User: The target is a nucleotidyltransferase domain-containing protein from Lachnospiraceae.

Target sequence: MTSDEYFDAVKALLKQYDVKRAVLFGSRAKGTATPHSDFDIAVSGVEDIDGLRDAIYDIPSLFSTDIVDLDRPLSQNLREDIEQYGIQI

Starting nanobody: DVQLVESGGGLVQAGGSLGLSCAASGTTFIVRRVGWYRQAPGKQREMVATSTKNGNTAYADSAKGRFTISRDNAKNTVYLQMNSLKPEDTAVYYCNYIFKLSRGDSATYWGQGTQVTVSS

Backbone model:
């Protein structure tokens, strides 16, 4: 599974779980990612974030995604990174 | 405390086989994902195989057809069967567990590593 195919599967799950806002951040948003870098996605408006994480981890891929909940307190550094480099998806 | 113990490494001739195992103890957390990574001298650690909570598997291209990941959930143990070994497979092999915590958070744990050396 390519990184593009994996990312498409993740976006389909974001839609399935009715995520209201999703922002790609981290190395893939900054342009510093390697071919095998993980995905970092910040989300808001997710009723079942636990189920979303379970579904993402079940994708049969060498890639993984860290899900950050924007509806919880974030560190200042993380908030600034999302605001400065984040890509809404 | 969660502890991961790898075993099964060693020296093997090219074309040979080794079976690795990794037993997790010290937790009742649900496993979200398990995997095997390796790190050769001077290289970054890379995933070679993973198994998801529902038993889906994925392999690096270098491992496909030669390596098989499997699990024994009752023993909380993950295995890596490595066949048709090549000198390029020489590395320290690490198991990795991702556990589900409260509120849907995850915790990632790494084993100490086990050396696999494949002689030509």
């Amino acid at each position: 599974m390519t990184s593009d195919e994996y990312f498409d599967a993740v976006k389909a799950l974001l839609k399935q779980y009715d995520v209201k806002r999703a922002v790609l951040f981290g190395s893939r948003a900054k342009g510093t990612a390697t071919p095998h870098s993980d995905f970092d996605i910040a989300v808001s408006g997710v009723e079942d974030i636990d189920g979303l994480r379970d579904a993402i981890y079940d994708i049969p891929s060498l890639f993984s995604t860290d899900i950050v909940d924007l509806d919880r307190p974030l560190s200042q550094n993380l908030r600034e990174d999302i605001e400065q480099y984040g890509i809404q998806i | 405390d969660v502890q991961l113990v790898e075993s099964g490494g060693g020296l093997v001739q090219a074309g040979g086989s080794l079976g690795l195992s990794c037993a997790a103890s010290g937790t009742t957390f649900i496993v979200r994902r398990v995997g095997w990574y390796r790190q050769a001298p001077g290289k970054q650690r890379e995933m070679v195989a993973t198994s998801t909570k529902n038993g889906n598997t994925a392999y690096a291209d270098s491992a496909k057809g030669r390596f098989t990941i499997s699990r024994d959930n009752a023993k909380n143990t993950v295995y890596l069967q490595m066949n048709s070994l090549k000198p390029e497979d020489t590395a320290v092999y690490y198991c990795n567990y991702i556990f589900k915590l409260s509120r849907g958070d995850s915790a990632t744990y790494w084993g100490q590593g086990t050396q696999v050396t494949v002689s030509s």

Expert: None of these binders has been made or assayed, so every structure and effect on binding is a prediction.

User: Numbering sequentially along each chain, do R32F and T52N in the nanobody leave the target bound more firmly?

Expert: No, far less firmly by prediction, so the starting nanobody stays the baseline. In CDR1, R32 forms salt bridges with target D50 and D54 and lies against target R53 and Y57. In CDR2, T52 hydrogen bonds to target D58. Phenylalanine cannot pair with acids, and asparagine changes the hydrogen-bond geometry. Either could matter, but the design has no reliable pose to inspect.

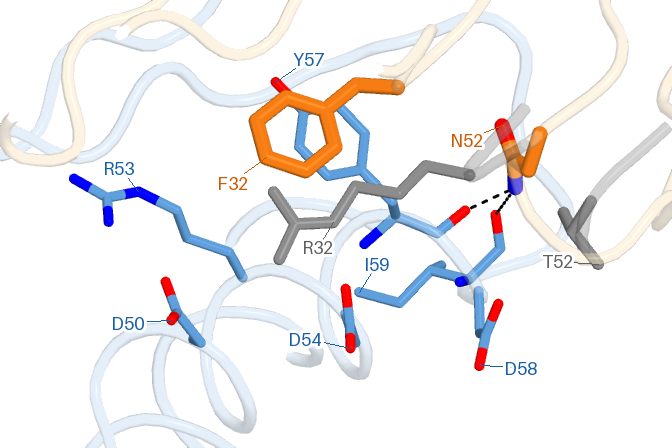
R32F and T52N near target D50, R53, D54, Y57 and D58, with old side chains gray, new ones orange and target residues blue. Here and below, any dashes link polar atoms that lie close in one sampled model; only those that persist from model to model count as bonds in the text.

User: Compare the T50V and D105Y design with the baseline: which binds more tightly?

Expert: Neither; they look equivalent in the predictions, and the baseline stays. Binder position 50 in CDR2 only grazes target S61 and L62 with either residue. In CDR3, Y105 gives up a salt bridge to target R53 and just brushes target R72, while binder S106 leaves target Y57. Those lost contacts seem dispensable here.

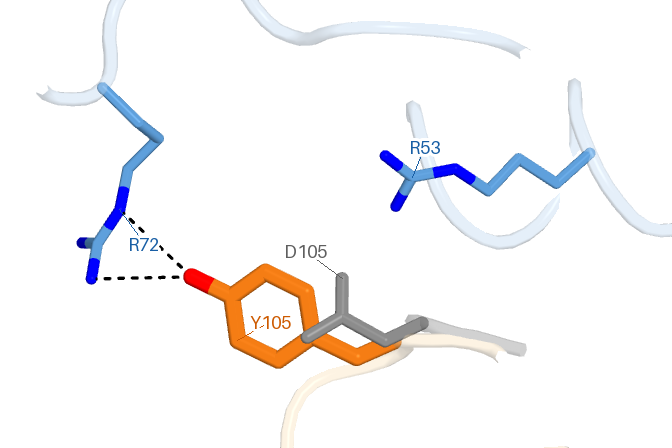
D105Y with target R53 and R72.

User: Would you classify R32Y with R103P as affinity-enhancing, affinity-reducing or neutral?

Expert: Affinity-enhancing, as modelled, and both replacements enter the baseline. Y32 trades the arginine's salt bridges for ring packing against target R53, D54 and Y57. In CDR3, P103 removes a positive charge that sits close to target R72. Better packing or relief of that repulsion may outweigh the losses, which include salt bridges from binder K100 to target D54 and from binder D105 to target R53.

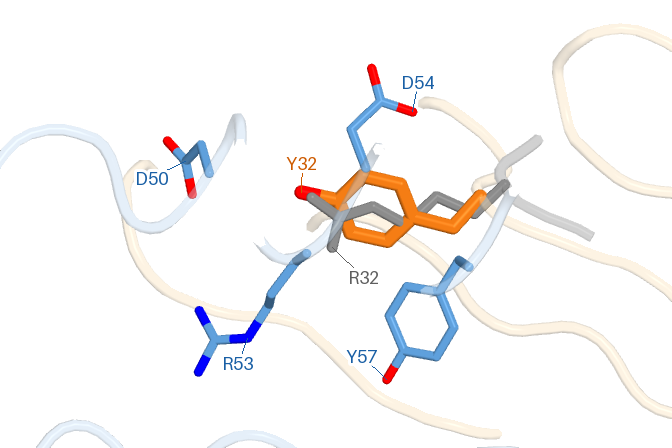
R32Y with target D50, R53, D54 and Y57.

User: Is binding lost with N56K and K100R?

Expert: No, a gain is predicted, and this design becomes the baseline. In CDR2, K56 turns hydrogen bonds with target D58 into a salt bridge and still rests on target P60. In CDR3, R100 keeps the lysine's salt bridge to target D50, and binder Y32 gains a hydrogen bond to that residue's backbone. The added positive charge plausibly suits this acidic surface, though the replacements are not separated.

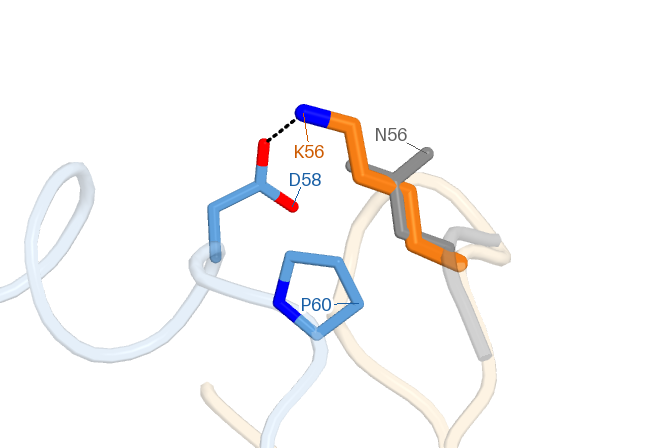
N56K with target D58 and P60.

User: Do R33Y and T52P compromise binding relative to the baseline?

Expert: Yes, severely according to the prediction, and neither is kept. In this baseline, R33 of CDR1 lightly touches target Y57, S61, F63 and S64, and binder T52 hydrogen bonds to target D58. Proline has no hydroxyl for that bond and may distort CDR2, while tyrosine may fit poorly where a flexible arginine lies. With no credible pose, these remain inferences.

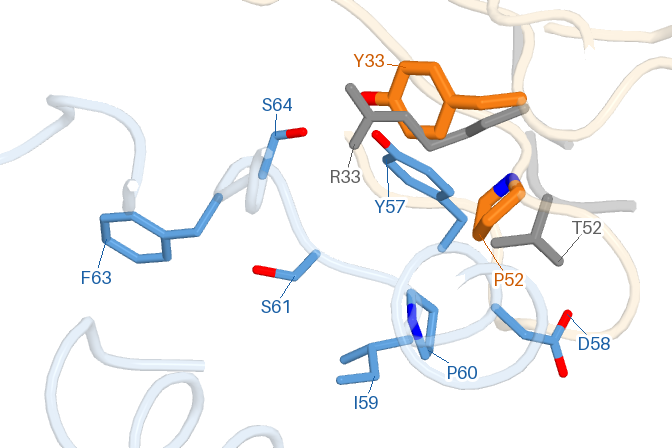
R33Y and T52P laid onto the earlier design's pose, near target Y57, D58, S61, F63 and S64.

User: Is the Y32H and D105G design worse at binding than the baseline?

Expert: Yes, it is expected to be much worse and is set aside. H32 hydrogen bonds to target D54 but loses the tyrosine's packing on target R53 and its bond to the target D50 backbone. G105 removes a salt bridge, by now made with target R72, and may loosen CDR3. Binder K53 also loses its salt bridge to target D54. New contacts from binder R100 to target D54 and binder S106 to target Y57 apparently do not compensate.

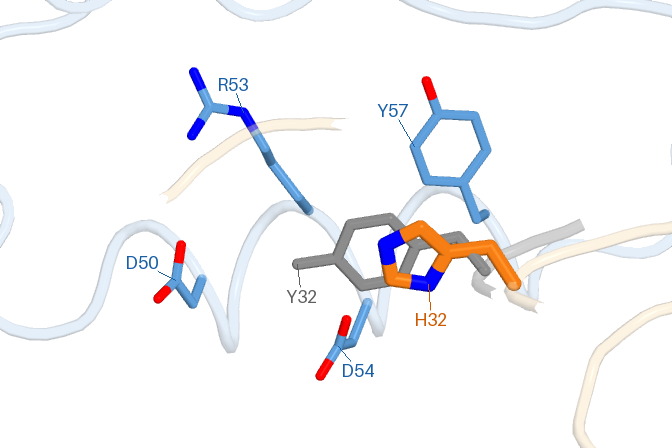
Y32H with target D50, R53, D54 and Y57.

User: I'm curious whether N54S, L101I and S102A leave the target bound more firmly.

Expert: Yes, more firmly in the model, and all three join the baseline. In CDR2, S54 keeps both backbone and side-chain hydrogen bonds to target D58, although it and binder K56 no longer pack against that residue. In CDR3, position 101 has no lasting target contact either way, and A102 merely skims target D50. The contacts do not explain the gain.

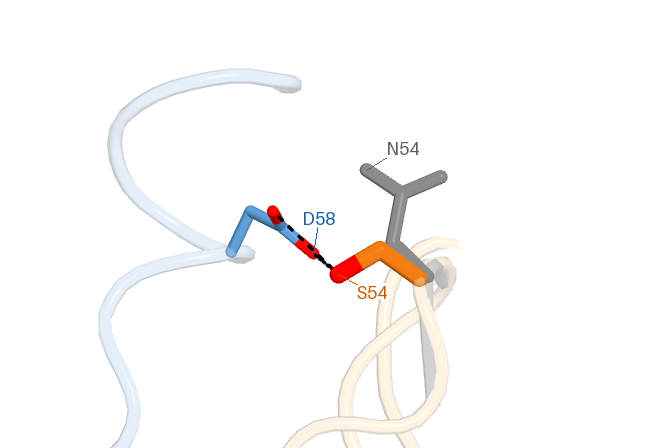
N54S with target D58.

User: Which binds more tightly, the baseline or a design with Y32F and S54D?

Expert: The baseline, by a wide predicted margin, so it stays. Binder Y32 packs on target R53, D54 and Y57, and phenylalanine keeps the ring but loses the hydroxyl. Binder S54 hydrogen bonds to target D58, so aspartate there would put two negative charges together. That repulsion is a plausible cause, but no dependable pose emerges, and Y32F could contribute.

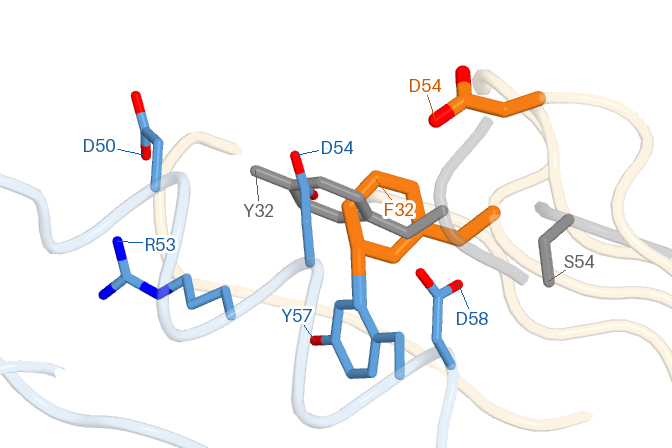
Y32F and S54D near target D50, R53, D54, Y57 and D58.

User: How would you classify the effect of T52K with G104W on affinity?

Expert: Strongly affinity-reducing, as computed, and both are dropped. Binder T52 fits against target D58, while G104 in CDR3 uses its backbone to hydrogen bond with target D50 and R53. Lysine's charge suits an aspartate, but its length may not, and tryptophan probably crowds a close backbone approach. The model finds no convincing placement for this design.

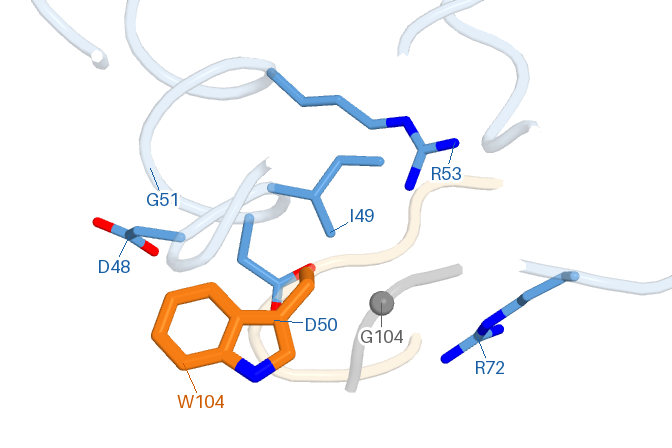
G104W laid onto the earlier design's pose, near target I49, D50, R53 and R72.

User: Is binding lost with R33F and D105L?

Expert: Yes, predicted binding declines sharply, so the baseline is unchanged. Binder R33 now packs on target Y57 and hydrogen bonds to the backbone of target S61 and F63, bonds that a phenylalanine side chain cannot make. Leucine likewise cannot form the salt bridge between binder D105 and target R72. The pose becomes too uncertain to show which loss matters more.

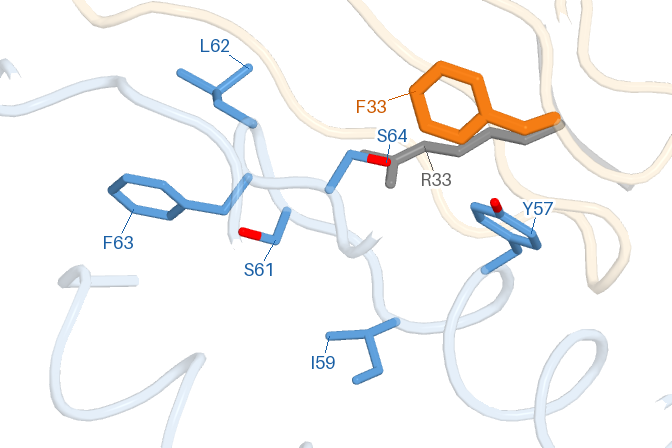
R33F laid onto the earlier design's pose, near target Y57, S61, L62 and F63.

User: Do P103K and G104H compromise binding?

Expert: Yes, the prediction is far poorer, and neither is carried forward. H104 packs on target I49 and hydrogen bonds to target D50 and R53, so contacts remain. However, K103 returns a positive charge to the vicinity of target R72, and binder D105 loses its salt bridge there. Replacing both proline and glycine may also disturb the turn of CDR3.

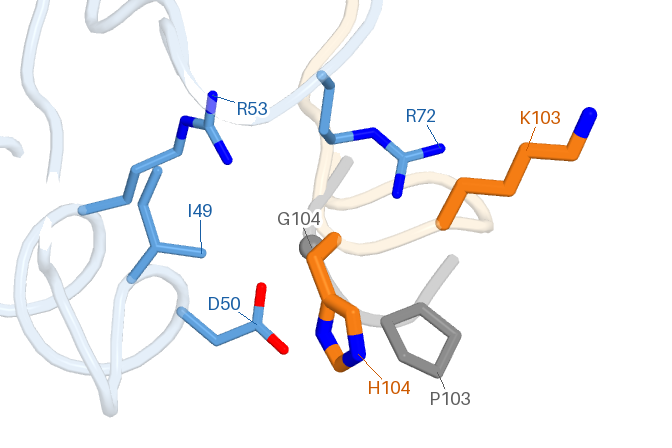
G104H and P103K with target I49, D50, R53 and R72.

User: Is a design with D105Y and A107G worse at binding than the baseline?

Expert: No, they are predicted to be comparable, and the baseline holds. Y105 exchanges the salt bridge with target R72 for a hydrogen bond and packing against the same arginine, which seems a fair trade. Binder position 107, also in CDR3, makes no consistent target contact with either residue.

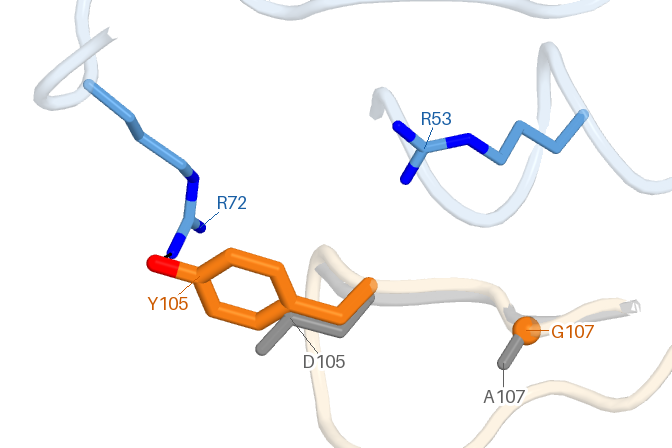
D105Y and A107G with target R53 and R72.

User: Would I98M, P103W and D105W leave the target bound more firmly?

Expert: No, modelled binding is far weaker, and none is kept. In the baseline's CDR3, I98 packs on target Y57, P103 grazes target D50 and R72, and D105 pairs with target R72. Two tryptophans may overfill the space around that arginine, and methionine may support the tyrosine less well. There is no trustworthy pose to distinguish these ideas.

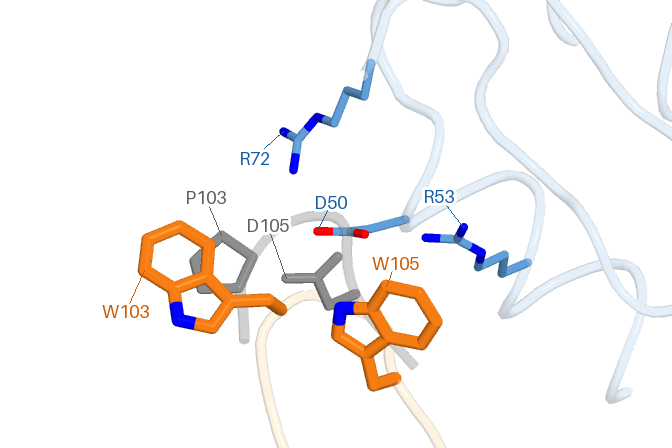
P103W and D105W near target D50, R53 and R72.

User: Compare T28N plus D105Y with the baseline: which binds more tightly?

Expert: Neither, as far as the predictions show, so the baseline remains. Binder position 28 in CDR1 has no sustained target contact before or after. Y105 again hydrogen bonds to target R72 and lies against it, suggesting that this position does not need a negative charge.

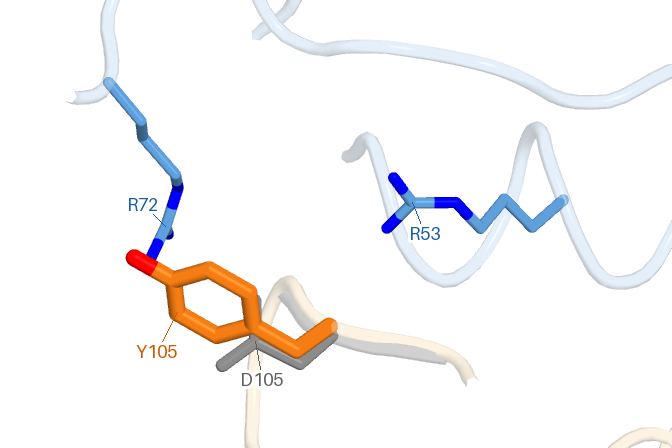
D105Y with target R53 and R72.

User: Is K56A with R100M affinity-enhancing, affinity-reducing or neutral?

Expert: Affinity-reducing in the prediction, so both are discarded. A56 still touches target P60 but loses the salt bridge to target D58. M100 packs on target D50 as the arginine does, without its charge, and binder G104 gains a backbone hydrogen bond to target R72. With that packing preserved, the likely cost is reduced attraction to the target's acidic residues.

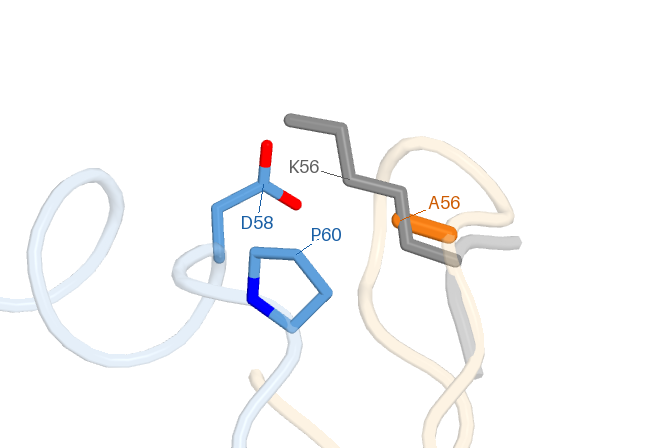
K56A with target D58 and P60.

User: Is binding lost with K53I and A58L?

Expert: Yes, a steep decline is predicted, and the baseline stands. Both positions are in CDR2, where K53 forms a salt bridge with target D54 and A58 sits against target P60 and S61. Isoleucine removes the charge, and leucine may be too large where a methyl group already makes contact. No well-defined pose remains to show either effect.

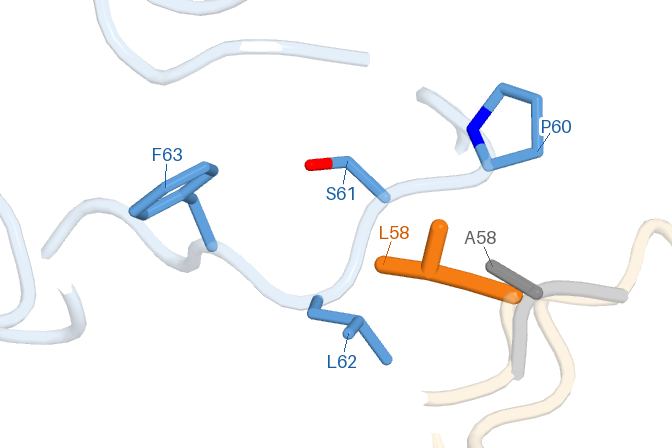
A58L laid onto the earlier design's pose, near target P60, S61, L62 and F63.

User: Do Y59N and I98L compromise binding relative to the baseline?

Expert: Yes, computed binding is weaker, and neither is adopted. Binder position 59 in CDR2 brushes target L62 with either residue, and L98 still packs on target Y57. Binder A58, however, loses its packing on target P60. A subtle shift in fit is possible, but the contacts say little about the cause.

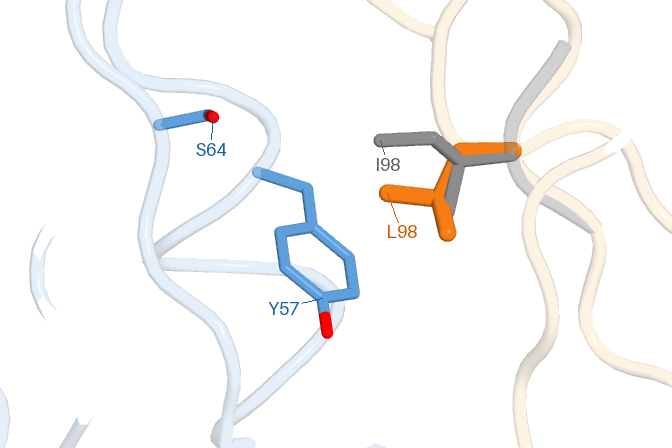
I98L with target Y57 and S64.

User: Is the R33Y and S54H design worse at binding than the baseline?

Expert: Yes, far worse by prediction, so it is not retained. Tyrosine is unlikely to reproduce the hydrogen bonds from binder R33 to the backbone of target S61 and F63. Histidine is bulkier than binder S54 and may disrupt its bonds to target D58. The design cannot be placed with confidence, so either replacement could be responsible.

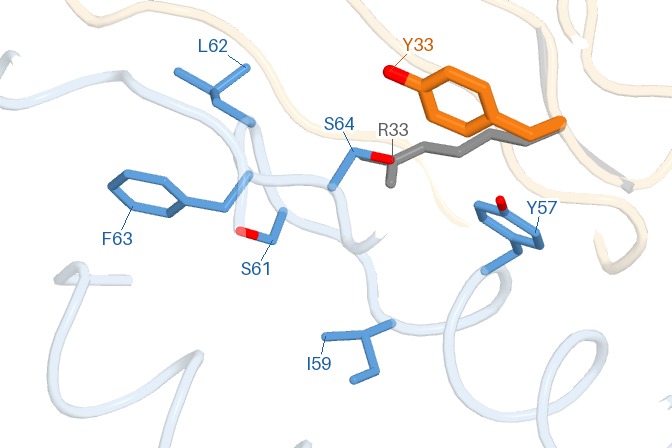
R33Y laid onto the earlier design's pose, near target Y57, S61, L62 and F63.

User: Which design is best overall?

Expert: The one carrying R32Y, N54S, N56K, K100R, L101I, S102A and R103P. It is predicted to bind far better than the start, with moderate confidence in its interface.

Its sequence is: DVQLVESGGGLVQAGGSLGLSCAASGTTFIVYRVGWYRQAPGKQREMVATSTKSGKTAYADSAKGRFTISRDNAKNTVYLQMNSLKPEDTAVYYCNYIFRIAPGDSATYWGQGTQVTVSS

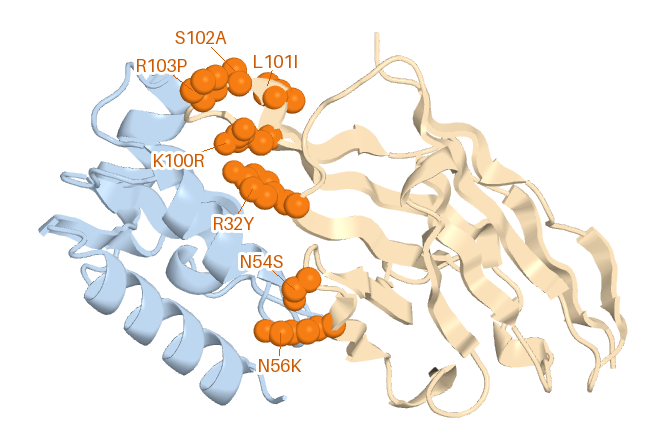
The whole final complex, with the target pale blue, the binder pale orange and side chains that differ from the start as orange spheres.

User: What does this target want from a binder?

Expert: The predictions favor positive and polar groups along the target's acidic helix: binder R100 against target D50, binder K53 paired with target D54, and binder T52, S54 and K56 around target D58. Binder Y32 and I98 supply packing on target Y57, while binder R33 reaches the backbone of target S61 and F63. Binder A58 fits against target P60, and framework M47 covers target L62.

In CDR3, they favor proline at 103, glycine at 104 for a close backbone approach to target D50 and R53, and aspartate or tyrosine at 105 facing target R72.

They disfavor aromatic residues at binder position 33, replacing binder T52, added bulk at binder positions 58 and 104, negative charge beside target D58 and positive charge beside target R72. Every design combines replacements, so each single-position preference is an inference.